# Mutations in a minibinder against L-threonylcarbamoyladenylate synthase

A helical tyrosine, with leucine and alanine side chains nearby, marks the binding site on L-threonylcarbamoyladenylate synthase from a Thermoproteota archaeon. Arginine-bearing loops border this nonpolar patch. All structures and binding effects here are predicted by computation, and none is measured.

Target, possibly one domain of the enzyme: MRVVRVDYDKPDIRAIEKAVEVLKLGGLVIYPTDTAYALGADAFNTRAVLDVYAVKRRPLNKYLTVTVSNMKMAEDYAIVTDVARVIMEKFMPGPLTVILPKRRSIPSVVNPRGIGVRIPGCKVALELAEKLGRPVVATSANITGMPPPYSALEAYRQLGSLVHLVLDAGQLPIRKPSTIIDVTGATPVLVREGPIPFSEVLREVRDALARH

Starting 93-residue minibinder: DDEFDDLAEQLRKIFRKLGPDDREFTSAFDKFIEAVDDVINKGSPRRFDDDLVELLEIVDEYFDEDDVDDEDREEFFHLLLALYLLYFRFRNR

This is the structural model for those sequences.
């Protein structure tokens, strides 16, 4: 297992390319986000996705979230409704996860019903997905039931020997996990409130509907 | 192991409920069930991971058709993952 240091705001492209190579080979990568460190895998590698479940030790969070680099990638792999677009364009990149209907190309081992999609406010995470050219699994880099890690050392202590590479961007600020909103239905449903208040999401949707 | 046996029986039950008329799906399921039975009876399956990966990929092709109930689909994947996680703990203890 390798530790590769990166600048959080200006990551060296060579470090990102090393992590992408690991992902392409079906390896697991720990990478920073605008919340905690995440455990990543190529979402299209069934064995790598199974390794994510094994490393975390439980299927308690039945579905995995993915990091996408931009709206185009989100649309390639999920159905982005008008309501979802309003929310995503306002609050992403940022600490928001939206649950969308998935396109059939997304493997069911990632999520058999839909897909949690995030465009994180973290250049390292965005570059990783962009250079891979497809969604990267995103789940906190902890054993299920343990605290999410905000340093590479803590993530390594929890997952260490089962992970191929760590992108170490230093200590992350301790903050709430992402806000999670289910937009698979007609109206947004709050799953978990994080740094983005649900009231702000609802206001944006109402404002957009008034403009229509 | 009683927990492993219970999950395996639940998996057989949901497979019968799905009742697939697809030769490739049935063959992949039978291979995986043989690997499950080997864990129960012998504890040393050579192809558990490979048979599971093959089954997961074939099931996705089968479930791309819109006629499979979402809850049955989810239950099937849940049981596969539960068996995998339990097997993973066993082989790594």
């Amino acid at each position: 297992m390798r530790v590769v240091r990166v600048d959080y705001d200006k990551p060296d492209i060579r470090a990102i390319e090393k992590a992408v190579e690991v992902l392409k080979l079906g390896g697991l990568v720990i990478y920073p986000t605008d919340t905690a460190y995440a455990l990543g895998a190529d979402a299209f590698n069934t064995r790598a996705v199974l390794d994510v479940y094994a490393v975390k030790r439980r299927p308690l969070n039945k579905y995995l979230t993915v990091t996408v680099s931009n709206m185009k990638m989100a649309e390639d792999y999920a159905i982005v409704t008008d309501v979802a677009r309003v929310i995503m364009e306002k609050f992403m990149p940022g600490p928001l996860t939206v649950i969308l209907p998935k396109r059939r190309s997304i493997p069911s081992v990632v999520n058999p019903r839909g897909i949690g999609v995030r465009i994180p406010g973290c250049k390292v995470a965005l570059e990783l997905a962009e250079k891979l050219g497809r969604p990267v699994v995103a789940t906190s880099a902890n054993i299920t039931g343990m605290p999410p890690p905000y340093s590479a050392l803590e993530a390594y202590r929890q997952l260490g020997s089962l992970v191929h590479l760590v992108l170490d961007a230093g200590q992350l600020p301790i903050r709430k996990p992402s806000t999670i909103i289910d937009v698979t239905g007609a109206t947004p449903v709050l799953v978990r409130e994080g740094p983005i208040p649900f009231s702000e999401v609802l206001r944006e949707v109402r404002d957009a509907l008034a403009r229509h | 192991d009683d927990e492993f046996d219970d999950l395996a029986e639940q998996l057989r039950k949901i497979f019968r409920k799905l009742g697939p008329d697809d030769r490739e799906f049935t063959s992949a399921f039978d291979k995986f069930i043989e690997a499950v039975d080997d864990v129960i009876n012998k504890g040393s399956p050579r192809r558990f991971d490979d048979d599971l990966v093959e089954l997961l990929e074939i099931v996705d092709e089968y479930f791309d058709e819109d006629d499979v109930d979402d809850e049955d689909r989810e239950e099937f994947f849940h049981l596969l993952l539960a068996l995998y996680l339990l097997y993973f703990r066993f082989r790594n203890r």

The binder meets the site with helices 3 and 4. Each design is made from, and compared with, the working design, meaning the best so far. Residues belong to the binder unless labelled as the target's.

## D49S/R73N

Asp49 in helix 3 grazes target Arg47, and Arg73 in helix 4 grazes target Pro112. As far as predicted binding goes, D49S/R73N is detrimental. Ser49 remains marginal and Asn73 has no steady partner. Two charges are removed, but these faint contacts do not explain the decline.

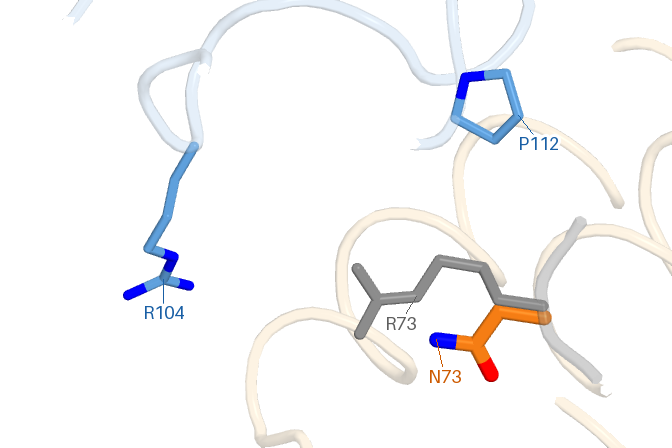
R73N near target Arg104 and Pro112, with the old side chain gray, the new one orange and target residues blue. Throughout, dashed lines are the polar contacts of just the one model drawn; the description keeps to bonds found in a majority of the models.

## F63Y

Phe63 in helix 3 only brushes target Arg104. With F63Y, predicted binding stays about where it is. The new tyrosine makes no steady target contact, so its hydroxyl probably has little to contribute. The starting sequence is kept.

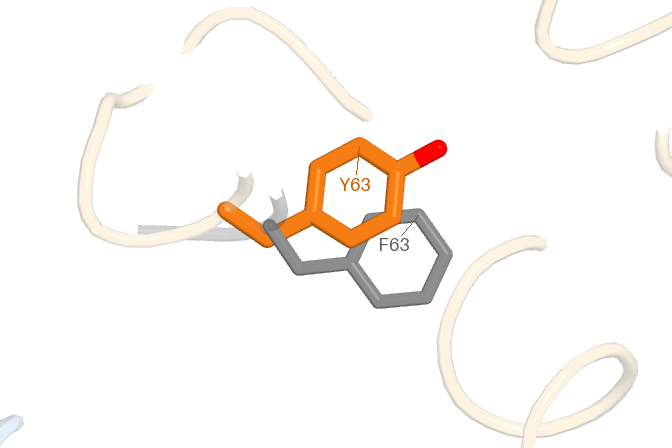
F63Y, with no target residue close enough to draw.

## D60I/F77L/F88Y

Asp60 in helix 3 hydrogen-bonds to the side chain and backbone of target Ser108. In helix 4, Phe77 rests on that serine and Phe88 on target Ala54. This variant's modelled grip is looser than before.

The binder adopts a different pose. Ile60 meets target Pro112, Leu77 meets target Leu60 and Asn61, and Tyr88 packs on target Asp51 and Val55 while bonding to the backbone of target Leu162. Isoleucine cannot replace aspartate's hydrogen bonds, which may contribute to the shift.

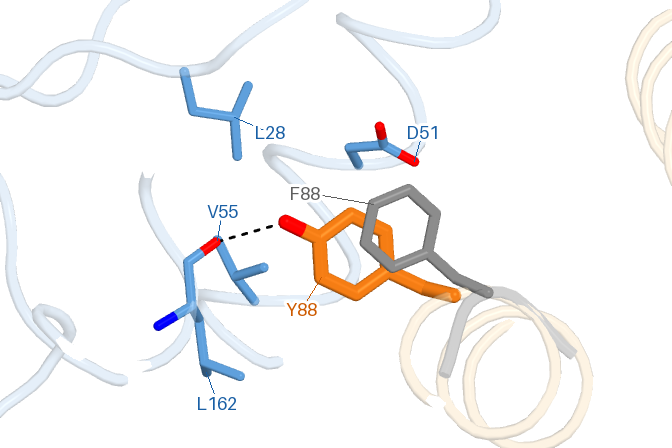
F88Y near target Asp51, Val55 and Leu162, with the old binder laid onto the new pose.

## E34A/D60E/L85I

Glu34 in helix 2 has no steady target contact, Asp60 bonds to target Ser108, and Leu85 in helix 4 covers target Tyr53 and Ala54. The combination is predicted to be detrimental. Ala34 stays off the interface, Glu60 keeps the serine bonds and reaches target Pro107, and Ile85 retains only target Tyr53. Glu57 loses its bond to target Thr46, suggesting that the longer glutamate may nudge helix 3.

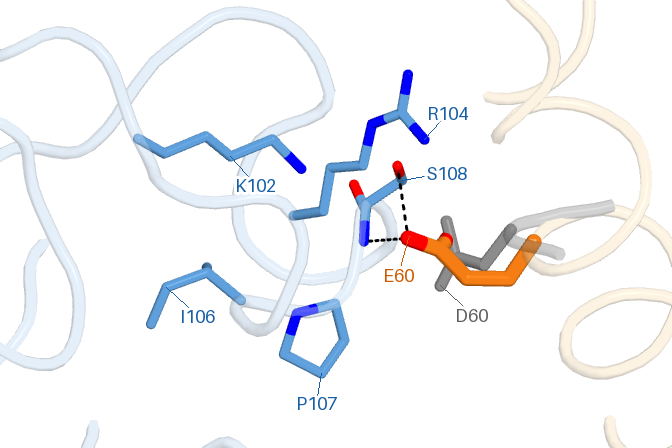
D60E near target Arg104, Pro107 and Ser108.

## V53Y

Val53 in helix 3 sits against target Thr46 and Arg47. With V53Y, predicted binding falls steeply. The new ring lies on target Arg47 and Leu50, leaving Thr46, and Glu57 loses its bond to that threonine. Tyrosine is probably too bulky where these helices meet.

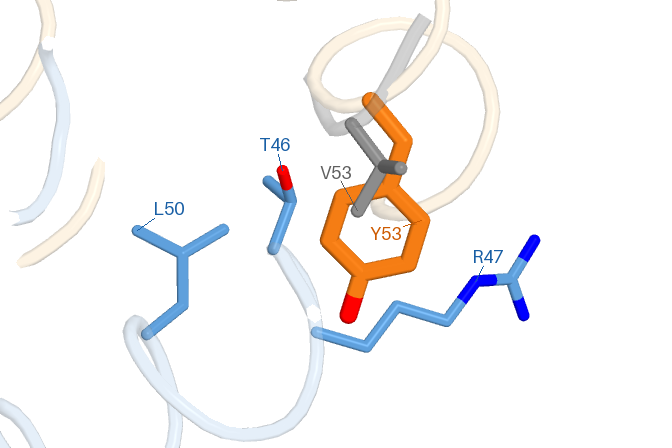
V53Y near target Thr46, Arg47 and Leu50.

## F77L/F88L

Phe77 contacts target Ser108, and Phe88 contacts target Ala54. The variant's computed grip is looser than before. Both leucines keep those partners, and Leu77 adds target Pro112, but Leu81 and Leu85 slip off target Tyr53. Shrinking both rings may unsettle the packing of helix 4.

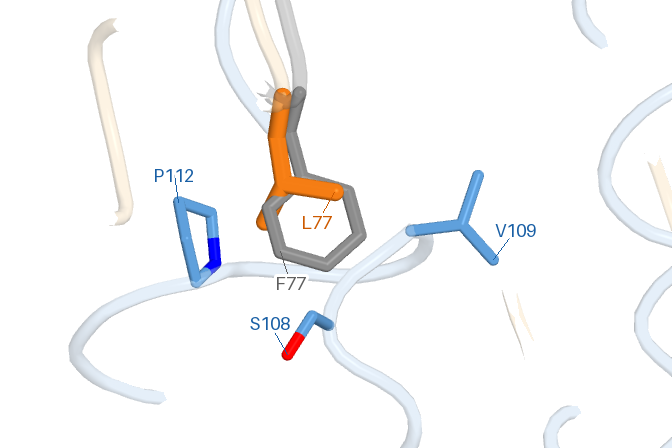
F77L near target Ser108, Val109 and Pro112.

## L18I/L81I

Leu18 in helix 1 lacks a steady target contact, while Leu81 in helix 4 lies against target Tyr53. For predicted binding, the pair is detrimental. Ile81 keeps the tyrosine and adds target Leu60, and Ile18 stays off the interface. The contacts do not explain the loss, which might arise within the binder's fold.

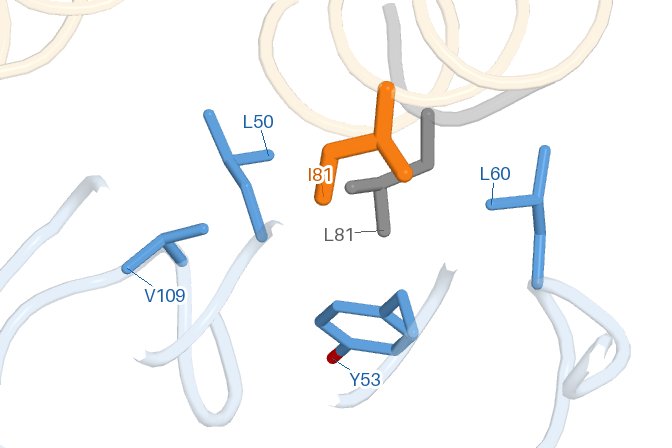
L81I near target Tyr53, Leu60 and Val109.

## F77L

Phe77, resting on target Ser108, is now changed alone. Predicted binding stays essentially put. Leu77 reaches target Ser108, Val109 and Pro112, while Asp64 loses a backbone hydrogen bond to target Arg104. Leucine appears tolerated, so the earlier declines probably involve its accompanying mutations. The working design is unchanged.

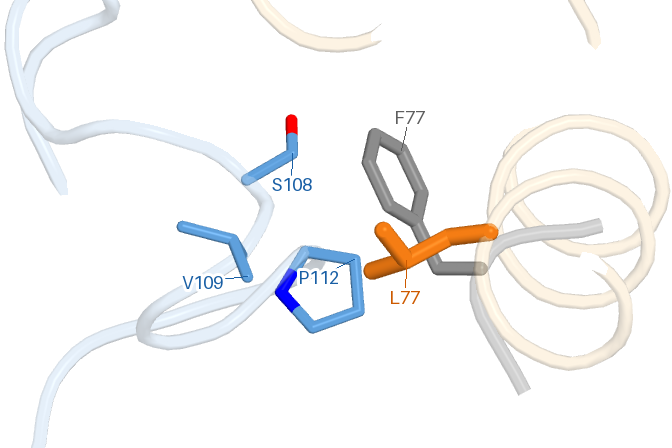
F77L near target Ser108, Val109 and Pro112.

## H78Q

His78 in helix 4 has no steady target partner. The H78Q variant's predicted grip is tighter than before. Gln78 hydrogen-bonds to target Tyr63, probably because its flexible amide reaches the tyrosine more readily than the histidine ring does. This becomes the working design.

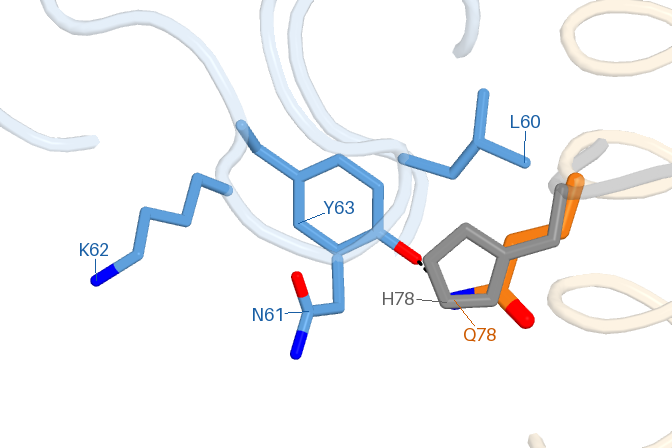
H78Q near target Leu60, Asn61 and Tyr63.

## E74M/F77Y

Glu74 in helix 4 hydrogen-bonds to target Tyr63, forms a salt bridge with target Arg113 and packs on target Pro112. Phe77 contacts target Ser108. In the prediction, the pair is strongly detrimental.

Met74 preserves the packing but neither polar interaction. Tyr77 bonds to target Ser108 and reaches Pro112, while Asp50 loses its salt bridge to target Arg47. Removing the carboxylate at 74 is a likely cause, though it is not isolated.

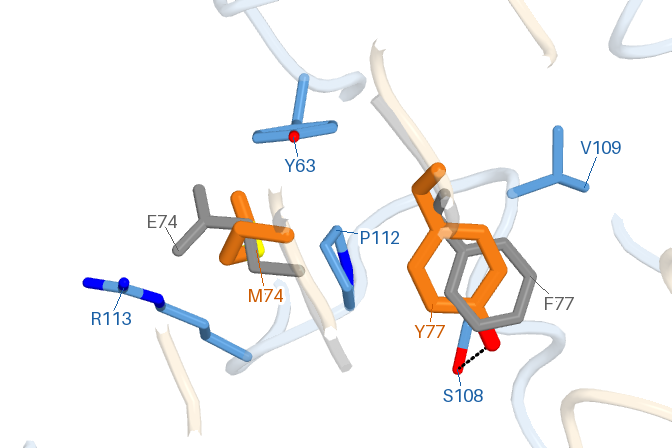
E74M/F77Y near target Tyr63, Ser108, Pro112 and Arg113.

## E57P/F63D/E74M

Glu57 in helix 3 bonds to target Thr46, Phe63 grazes target Arg104, and Glu74 links target Tyr63 and Arg113. Computed binding drops sharply. Pro57 and Asp63 have no steady partners, and Met74 only packs on target Pro112 and Arg113. The missing carboxylate is again suspect, but proline may also distort helix 3.

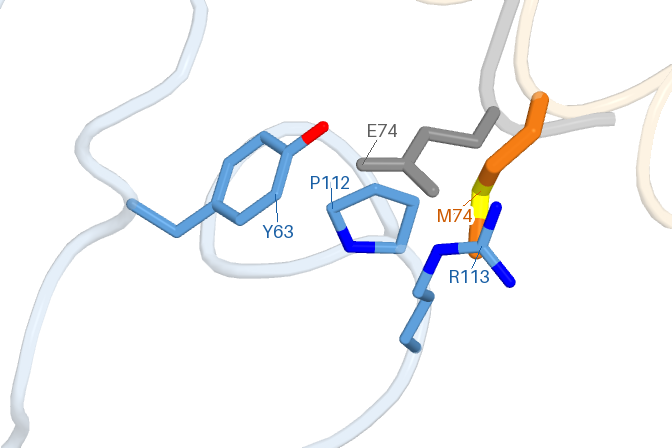
E74M near target Tyr63, Pro112 and Arg113.

## D64N

In the working design, Asp64 in helix 3 only skims target Arg104. The D64N variant's modelled grip is looser than before. Asn64 packs on the arginine and bonds to its backbone, yet carries no charge. Electrostatic attraction probably matters more here than the closer contact.

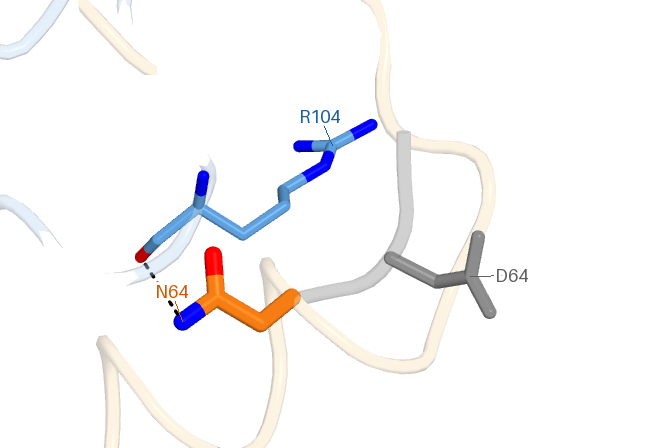
D64N beside target Arg104.

## F63W/R73Y

Phe63 brushes target Arg104. Arg73 bonds to target Ser108, despite lying near the like charges of target Lys102 and Arg104. For predicted binding, F63W/R73Y is detrimental. Trp63 packs on target Ser108 and Pro112, while Tyr73 only grazes the serine. The lost hydrogen bond, or crowding by the rings, may outweigh any relief from repulsion.

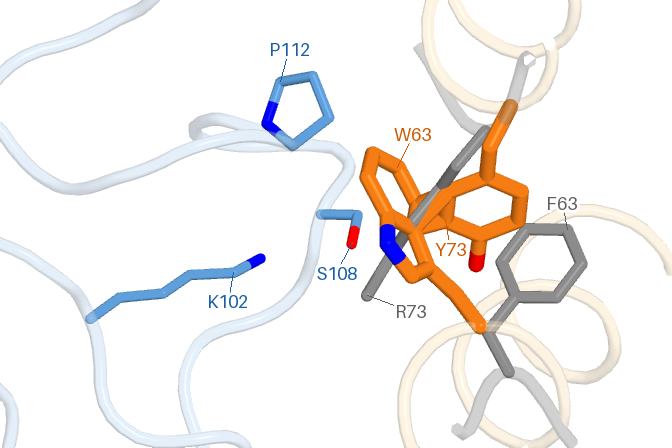
F63W/R73Y near target Lys102, Ser108 and Pro112.

## F63H/E65R/Q78T

Phe63 and Glu65 in helix 3 both skim target Arg104, and Gln78 bonds to target Tyr63. Predicted binding goes down. His63 and Arg65 have no steady partners, and Thr78 keeps the tyrosine bond. The contacts give no clear cause, although turning an acid into a base near an arginine may be unfavorable.

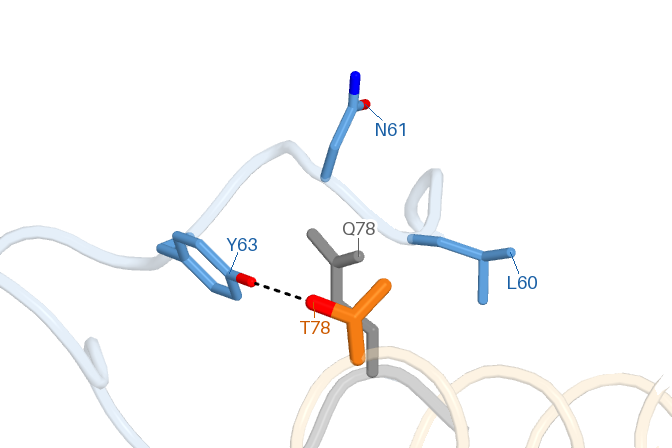
Q78T near target Leu60, Asn61 and Tyr63.

## D70M/F77Y/L81I

In helix 4, Asp70 grazes target Arg113, Phe77 rests on target Ser108, and Leu81 on target Tyr53. This variant's predicted grip is tighter than before, and it becomes the working design.

Met70 lies on target Pro112 and Arg113, Tyr77 on target Ser108 and Pro112, and Ile81 on target Tyr53, Leu60 and Val109. Broader nonpolar packing with Glu74 intact plausibly explains the gain. Both F77Y and L81I also appear in less favorable designs, and no mutation can be credited alone.

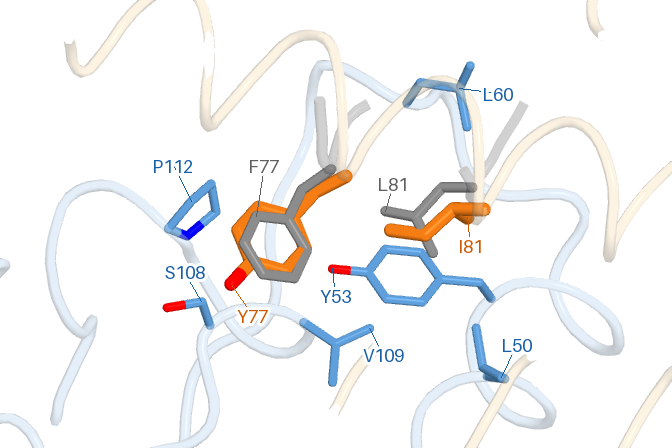
F77Y/L81I near target Tyr53, Leu60, Ser108, Val109 and Pro112.

## A35S/L85I

Ala35 in helix 2 has no steady target contact, and Leu85 covers target Tyr53 and Ala54. As modelled, the pair is beneficial, and both mutations are carried forward. Ser35 stays off the interface, Ile85 keeps both partners, and Leu56 gains target Val109. Unlike in E34A/D60E/L85I, the isoleucine retains target Ala54, so its fit may depend on its neighbors. A contribution from Ser35 cannot be excluded.

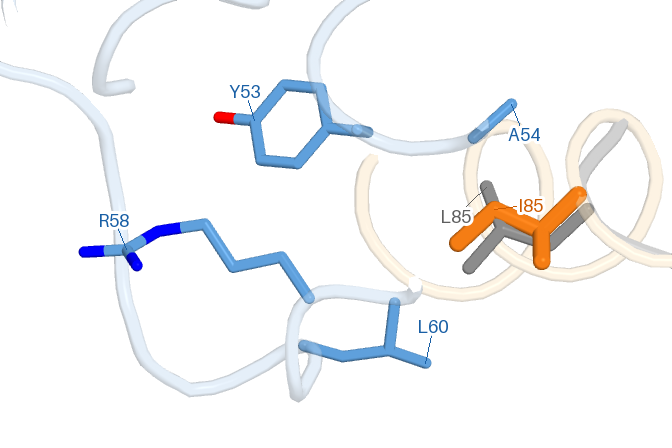
L85I near target Tyr53, Ala54 and Leu60.

## L56I/E71D

Leu56 in helix 3 packs against target Thr46, Leu50 and Val109, while Glu71 in helix 4 has no steady partner. Predicted binding stays roughly level, so neither mutation is kept. Ile56 has the same partners and Asp71 forms a salt bridge with target Arg113, but Met70 leaves target Pro112. Gains and losses may cancel.

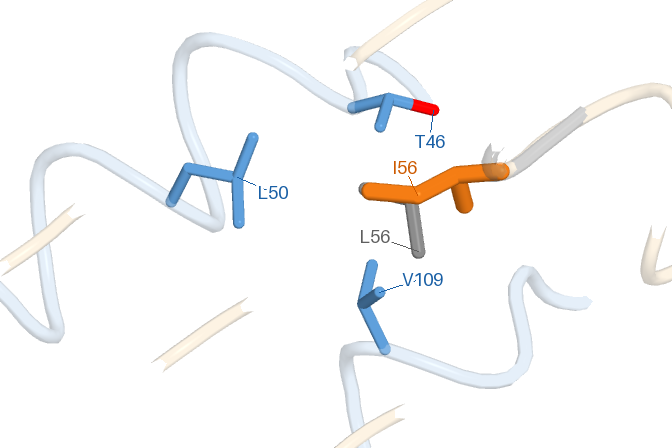
L56I near target Thr46, Leu50 and Val109.

## Y77L/A82R/I85W

Tyr77 contacts target Ser108 and Pro112, Ala82 in helix 4 touches target Leu60, and Ile85 covers target Tyr53 and Ala54. The variant's expected grip is looser than before, and it is not kept. Leu77 adds target Val109, Arg82 stays on target Leu60, and Trp85 trades target Tyr53 for Arg57. Lost tyrosine packing and added positive charge beside a basic loop are both plausible causes.

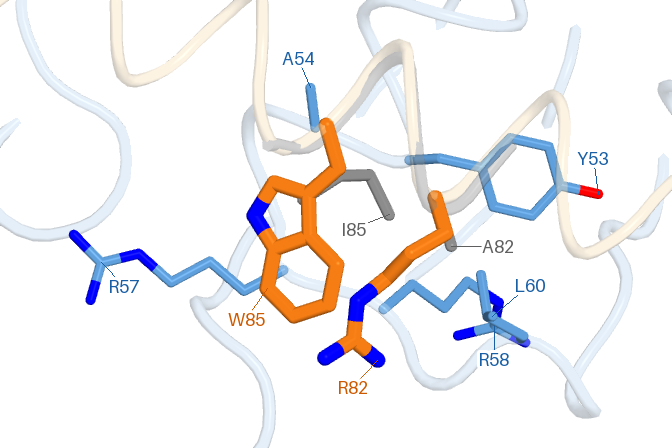
A82R/I85W near target Tyr53, Ala54, Arg57 and Leu60.

## What the predictions favor

The best design carries A35S/D70M/F77Y/H78Q/L81I/L85I. It is predicted to bind far better than the start, with a confidently modelled interface.

Final sequence: DDEFDDLAEQLRKIFRKLGPDDREFTSAFDKFIESVDDVINKGSPRRFDDDLVELLEIVDEYFDEDDVDMEDREEFYQLLIALYILYFRFRNR

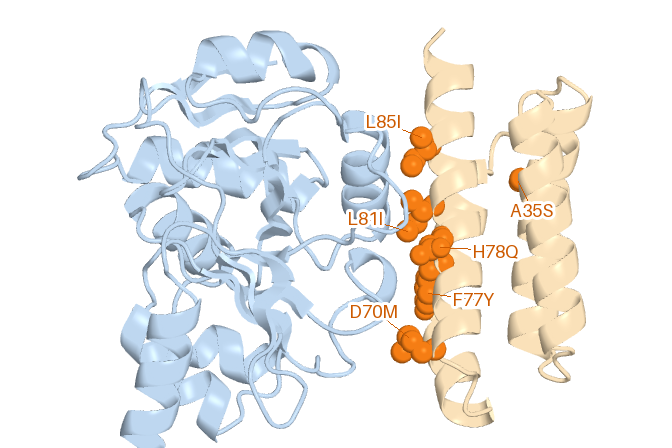
The final complex, with the target pale blue, the binder pale orange and side chains that differ from the start as orange spheres.

The predictions favor a nonpolar center built from modest aliphatic side chains. Leu52, Val53 and Leu56 cover the region around target Thr46 and Leu50, while Ile81 and Ile85 flank target Tyr53. Tyr84 and Phe88 meet target Ala54, with Tyr84 also bonding to target Arg47 and Asp51. Met70 and Tyr77 extend the packing to target Pro112, though leucine at 77 is tolerated in the starting background.

Around this center, the models favor polar partners: Gln78 for target Tyr63, Glu74 for target Tyr63 and Arg113, Asp60 for target Ser108, and Asp64 for target Arg104. Asp49 pairs with target Arg47.

The clearest changes to avoid are a bulky ring at 53 and a neutral amide at 64. Evidence from combined mutations also argues against removing the acid at 74, replacing Asp60, placing proline in helix 3, putting tryptophan at 85 or adding positive charge near the target's arginines. Extra contacts alone do not reliably improve predicted binding.